The binder covers a face of YbaA, an uncharacterized protein from Escherichia coli O157:H7, where methionine-rich helices and an adjoining loop lie beside a few beta strands. It is a nanobody, numbered here sequentially along its chain, as is the target.

The target sequence is MKYVDGFVVAVPADKKDAYREMAAKAAPLFKEFGALRIVECWASDVPDGKVTDFRMAVKAEENEEVVFSWIEYPSKEVRDAANQKMMSDPRMKEFGESMPFDGKRMIYGGFESIIDE

The starting nanobody is QVQLQESGGGLVQAGGSLRLSCAASGRTFSTFFYGWYRQAPGKEREFVATISTGGVTVYADSVKGRFTISRDNAKNTVYLQMNSLKPEDTAVYYCAAAEGLLGIGVRRPDFIPYWGQGTQVTVSS

Each step edits the baseline, meaning the best design so far. All the structures are computed predictions, and every outcome is judged from the modelled interface rather than measured.

We begin with V56S in CDR2 and D110G in CDR3. V56 only grazes the target, while D110 hydrogen-bonds to the backbone of target G103 and K104, close to the like charge of target D102. The modelled interaction gets weaker, and the pair is dropped. No reliable binding pose emerges. Losing the aspartate's contacts may outweigh any relief of repulsion, but the two edits cannot be separated.

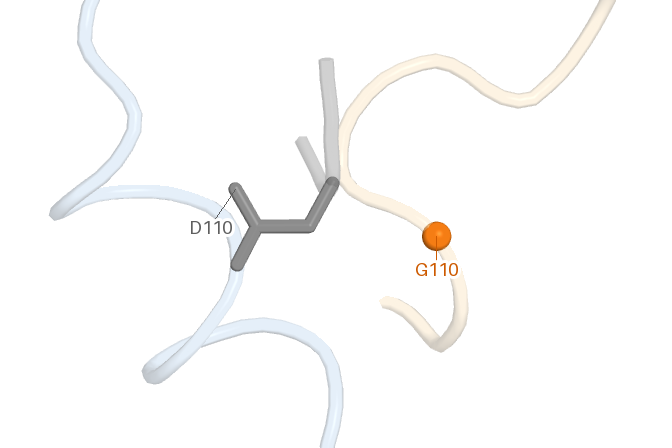
D110G, with the old binder overlaid on the new pose; close-ups show old side chains in gray, new ones in orange and target residues in blue, though none is near enough here. Here and below, any dashes link polar atoms that lie close in one sampled model; the description keeps to bonds found in a majority of the models.

Next come L101G and G103S, both in CDR3. L101 rests against target F7, and the glycine skims the helical surface around target M86. Predicted affinity falls sharply, so the baseline stands. The nanobody cannot be placed with confidence, perhaps because it has lost a hydrophobic foothold on the strands, though either edit could be responsible.

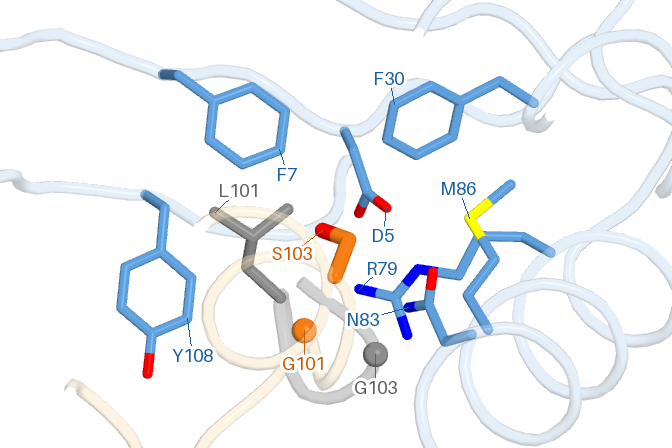
L101G and G103S, with target residues including F7, N83, M86 and Y108.

T31V changes a CDR1 threonine that has no lasting contact with the target. The edit is predicted to boost binding and is carried forward. The valine makes no steady contact either, but its neighbour F32 now lies against target N83, Q84 and M87, suggesting an indirect effect on how CDR1 sits.

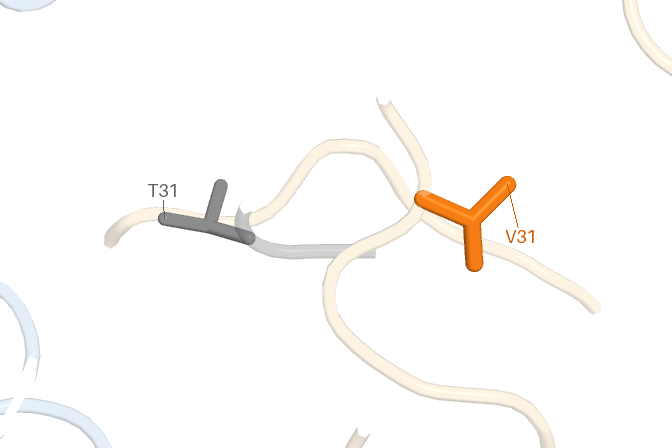
T31V, with the old binder overlaid on the new pose and no target residue in range.

Now G103S is tried alone, at a glycine whose backbone hydrogen-bonds to target N83 in this baseline. Predicted affinity holds level, and glycine stays. The serine bonds to target N83 and touches target M87, but the salt bridge from binder D61 to target K93 disappears, a roughly even trade. This tolerance points to L101G as the likelier cause of the earlier drop.

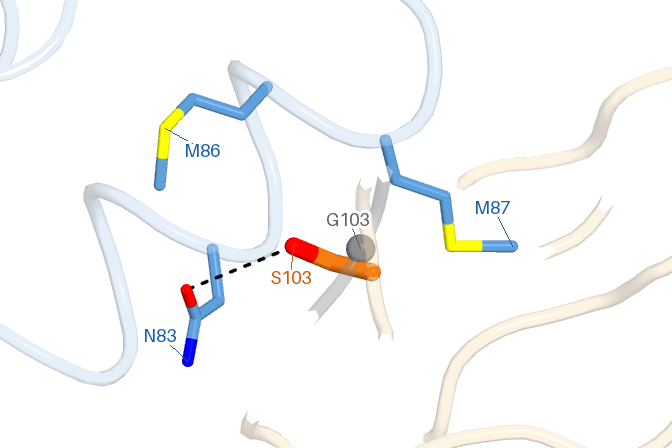
G103S beside target N83, M86 and M87.

I104P replaces a CDR3 isoleucine nestled among target M86, M92 and M99. The modelled interaction weakens, and the edit is discarded. The nanobody adopts a different pose, with the proline against target F7, I38, E40, S69 and I71. Proline's constrained backbone may be incompatible with the loop shape that reaches the methionines.

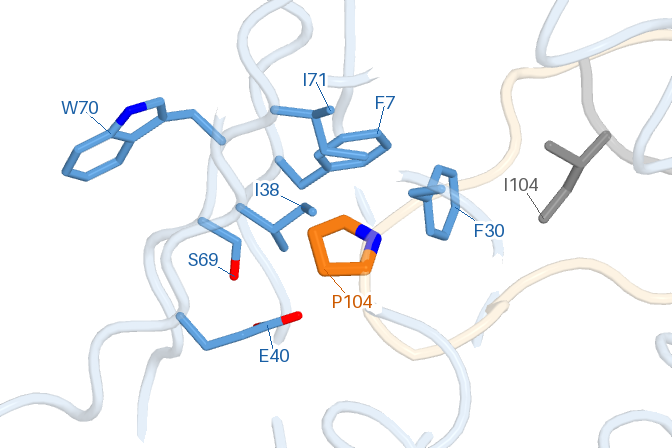
I104P, with the old binder overlaid on the new pose, near target F7, I38, E40, S69 and I71.

I104S puts a small polar side chain in place of the same methionine-facing isoleucine. This is predicted to diminish binding greatly, so isoleucine remains. There is no dependable pose to inspect, but a hydroxyl would be a poor substitute for hydrocarbon in so greasy a site.

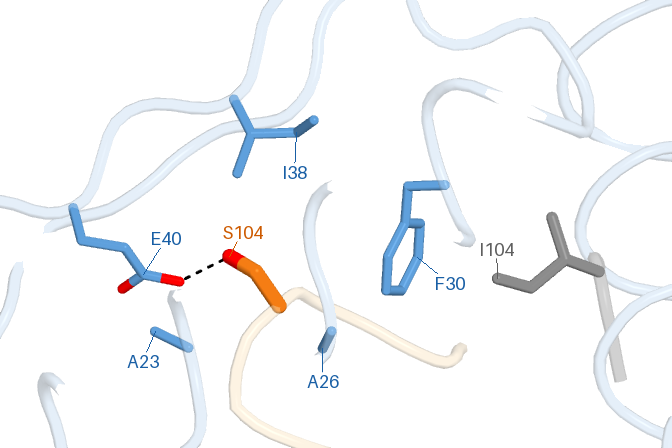
I104S, with the old binder overlaid on the new pose, near target A23, A26, F30, I38 and E40.

In CDR1, F32Y adds a hydroxyl to the ring lying on target N83, Q84 and M87. Predicted affinity falls slightly, and phenylalanine is retained. The tyrosine hydrogen-bonds to target Q84 and the backbone of target D80, while binder S52 loses its own bond to that glutamine. The new bonds may not repay that loss and the cost of desolvating a hydroxyl.

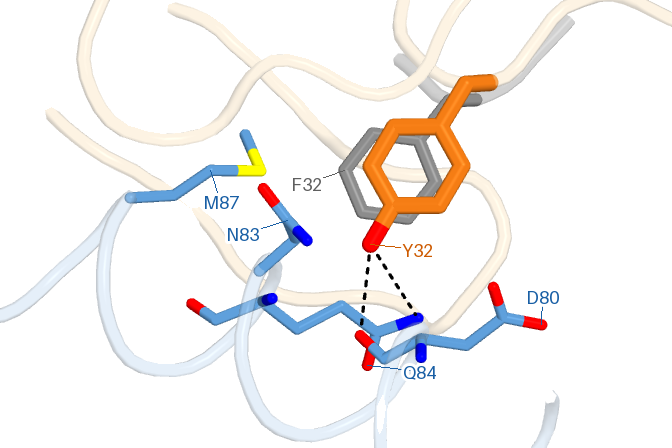
F32Y with target D80, N83, Q84 and M87.

G103W puts the largest side chain on the glycine that bonds to target N83. The modelled interaction is about as strong as before, leaving the baseline alone. Tryptophan keeps a bond to that asparagine and reaches target F30, M86, M87 and M92, but binder I104 loses target M86 and M92. It seems to take over its neighbour's packing more than add to it.

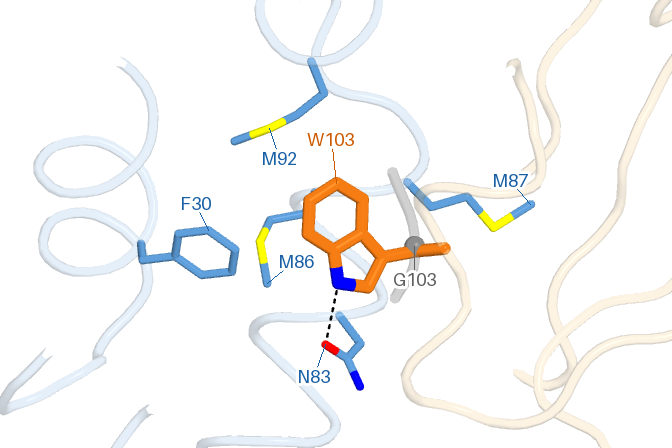
G103W among target F30, N83, M86, M87 and M92.

G103N offers target N83 an amide from the same position. Predicted affinity is essentially unchanged, and the edit is not kept. The new side chain bonds to target N83 and touches target F30 and M86, while binder L101 trades strand contacts for helix contacts. Quite different residues here apparently just redistribute the interface.

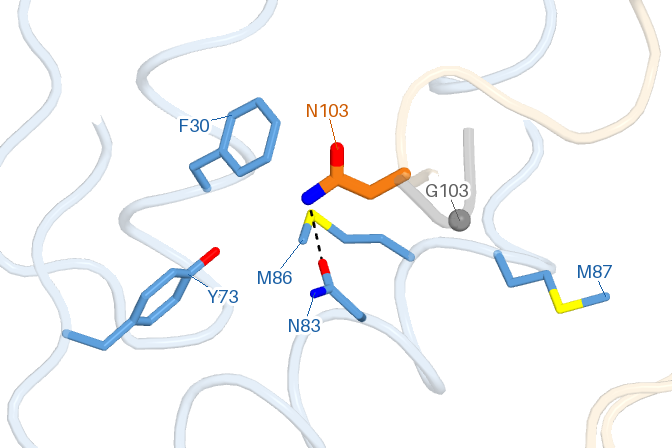
G103N with target F30, Y73, N83, M86 and M87.

Further along CDR3, G105F replaces a glycine with no stable target partner. The modelled interaction gets stronger, making this the baseline. The ring settles against target G96, M99 and M106. Although binder I104 gives up target M99, covering this nonpolar patch probably more than compensates.

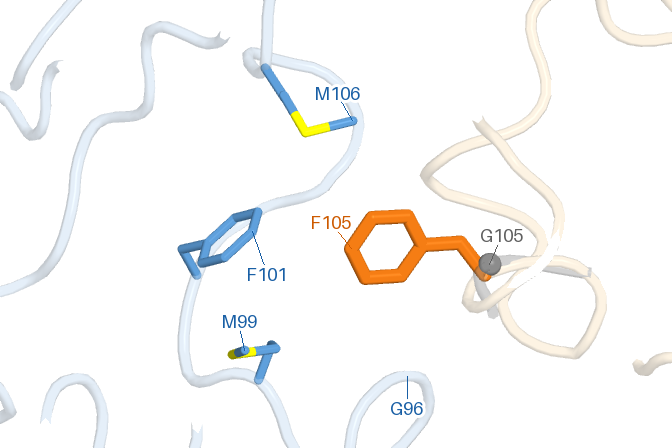
G105F with target G96, M99, F101 and M106.

G100H alters a CDR3 glycine whose backbone bonds to target N83. Predicted binding hardly moves, so glycine stays. The histidine leans on target Y108 and bonds to it through its backbone, while binder L101 takes over the bond to target N83, which may explain the even result.

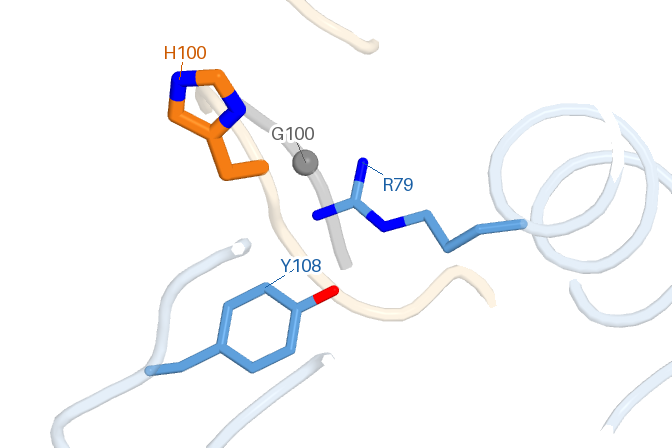
G100H beside target R79 and Y108.

R108H shortens a CDR3 arginine that lies along target E97 and hydrogen-bonds to the backbone of target M99 and F101. Predicted affinity falls steeply, and the edit is rejected. Histidine touches target M99 but makes neither bond. It probably lacks the reach and the multiple donors that let arginine engage this loop's carbonyls.

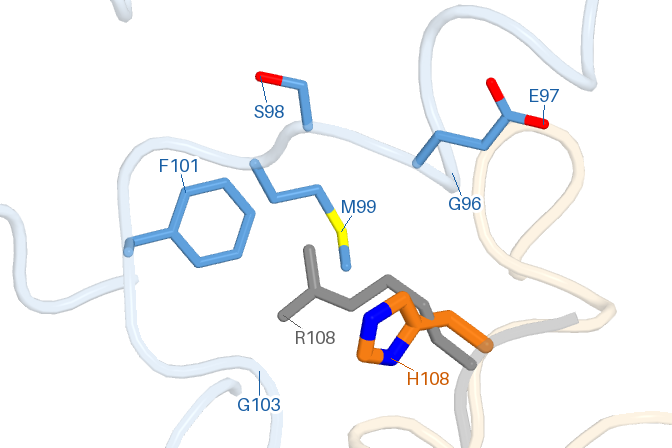
R108H with target residues including E97, M99 and F101.

The next step pairs G103S with I104V. The glycine now only brushes the target, and the isoleucine contacts target M86 and M92. Together they are predicted to boost binding, and both are kept. Serine sits against target N83 and M87, while valine holds both methionines and adds target F95. Since serine alone was neutral on an earlier baseline, a better fit of valine beside binder F105 is plausible, but valine is not tested alone.

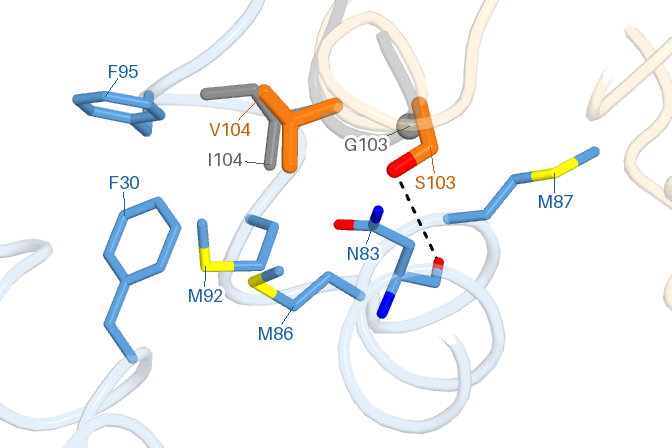
G103S and I104V with target F30, N83, M86, M87, M92 and F95.

In CDR2, V58Y enlarges a valine resting on target M87 and S88. The modelled interaction gets weaker, so valine is retained. Tyrosine touches the same pair, but binder L101 loses target F7 and binder V104 loses target F95. The extra bulk may nudge CDR3 out of its seat.

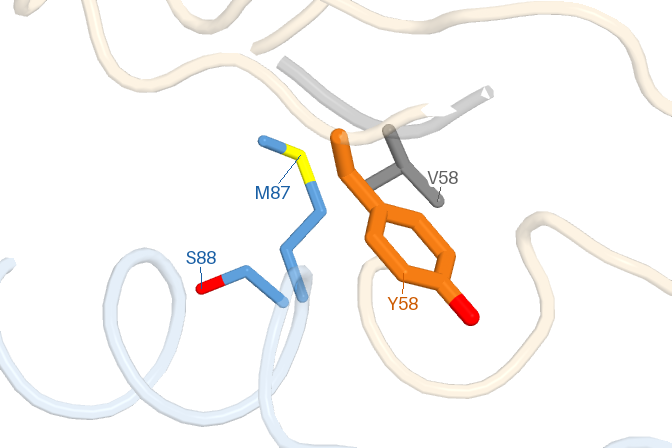
V58Y beside target M87 and S88.

E99G removes a CDR3 glutamate that touches and hydrogen-bonds to target Y108. Predicted affinity stays about the same, as does the baseline. Glycine makes no persistent contact, so the glutamate's bond appears to be worth little overall.

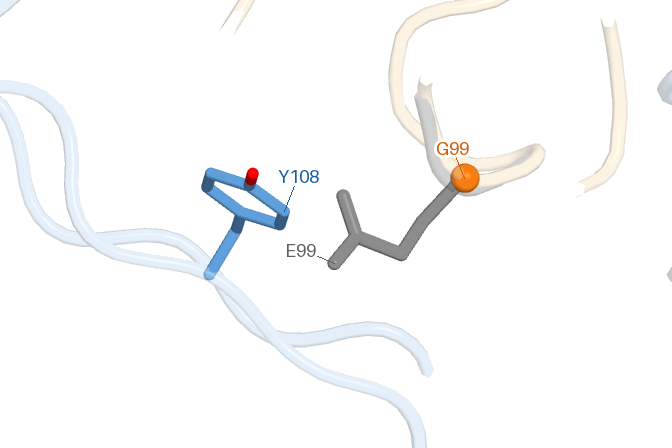
E99G near target Y108.

E99P swaps that same partner of target Y108 for proline. Predicted affinity rises slightly, and proline joins the baseline. It scarcely reaches the tyrosine, so contacts do not explain the gain. Because glycine brought no benefit, stiffening the loop is a likelier reason than removing the charge.

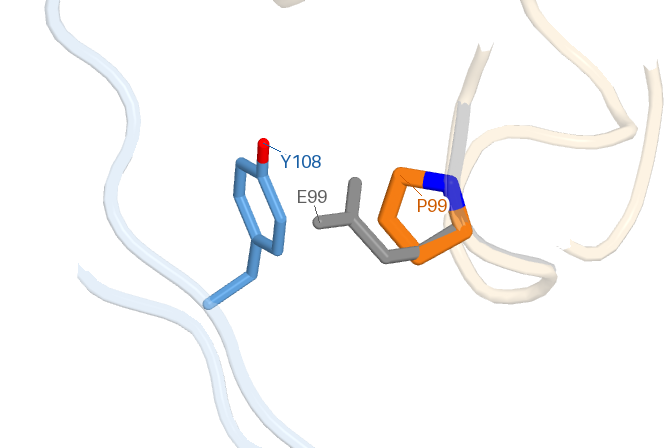
E99P near target Y108.

F29S and P99G then change a CDR1 residue with no regular target contact and the proline that grazes target Y108. The modelled interaction shows no clear change, and neither edit is adopted. Neither new residue engages the target steadily, consistent with both positions being peripheral and proline's advantage being small.

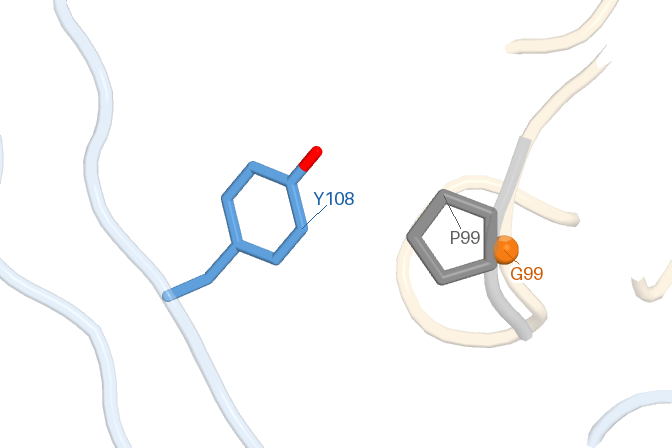
P99G near target Y108.

F105H makes the ring on target G96, M99 and M106 smaller and more polar. It is predicted to diminish binding, and phenylalanine stays. Histidine hydrogen-bonds to the backbone of target G96 but leaves both methionines, suggesting that nonpolar coverage matters more here than an added bond.

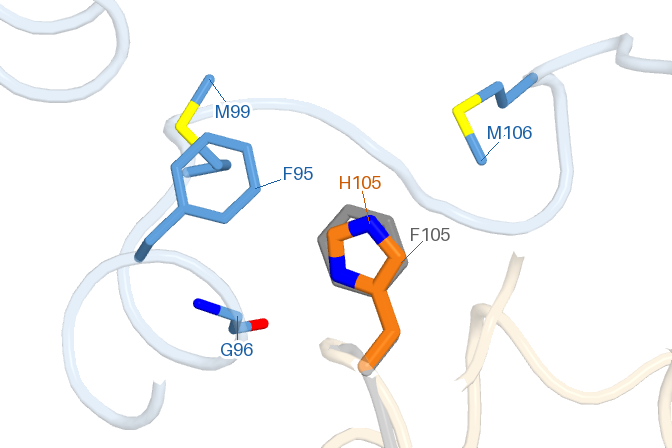
F105H with target F95, G96, M99 and M106.

The best design carries T31V, E99P, G103S, I104V and G105F. Its modelled interaction is far stronger than that of the starting nanobody, and its interface is confidently predicted.

Its sequence is QVQLQESGGGLVQAGGSLRLSCAASGRTFSVFFYGWYRQAPGKEREFVATISTGGVTVYADSVKGRFTISRDNAKNTVYLQMNSLKPEDTAVYYCAAAPGLLSVFVRRPDFIPYWGQGTQVTVSS

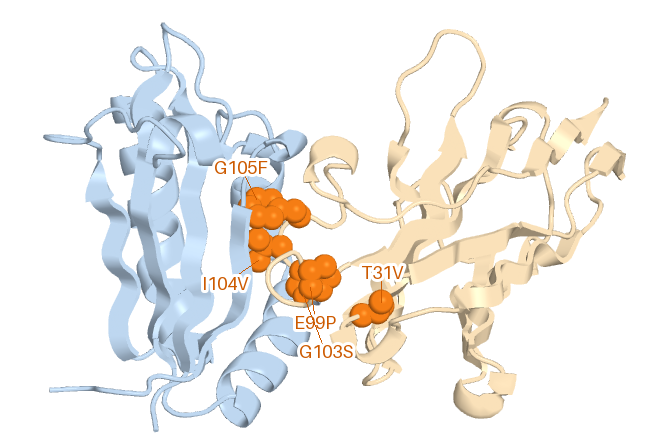
The final complex, with the target pale blue, the binder pale orange and the side chains that differ from the start as orange spheres.

Against this face of YbaA, the predictions favor a hydrophobic CDR3 with polar anchors alongside. That means L101 on the target's strands near F7 and Y108, an aliphatic residue such as V104 against target M86, M92 and F95, and F105 over target M99 and M106. Binder R108 should keep its reach to the target's loop backbone, and D110 is probably worth preserving too. Along the helix bearing target Q84 and M87, the models prefer phenylalanine at binder position 32 and a compact valine at 58, while binder V31 and, slightly, P99 seem to help indirectly. Binder positions 100 and 103 tolerate the substitutions tried singly. The things to avoid are polar residues at 104 or 105, proline at 104, a shorter side chain at 108, bulk at 58 and, most likely, stripping the side chain from 101.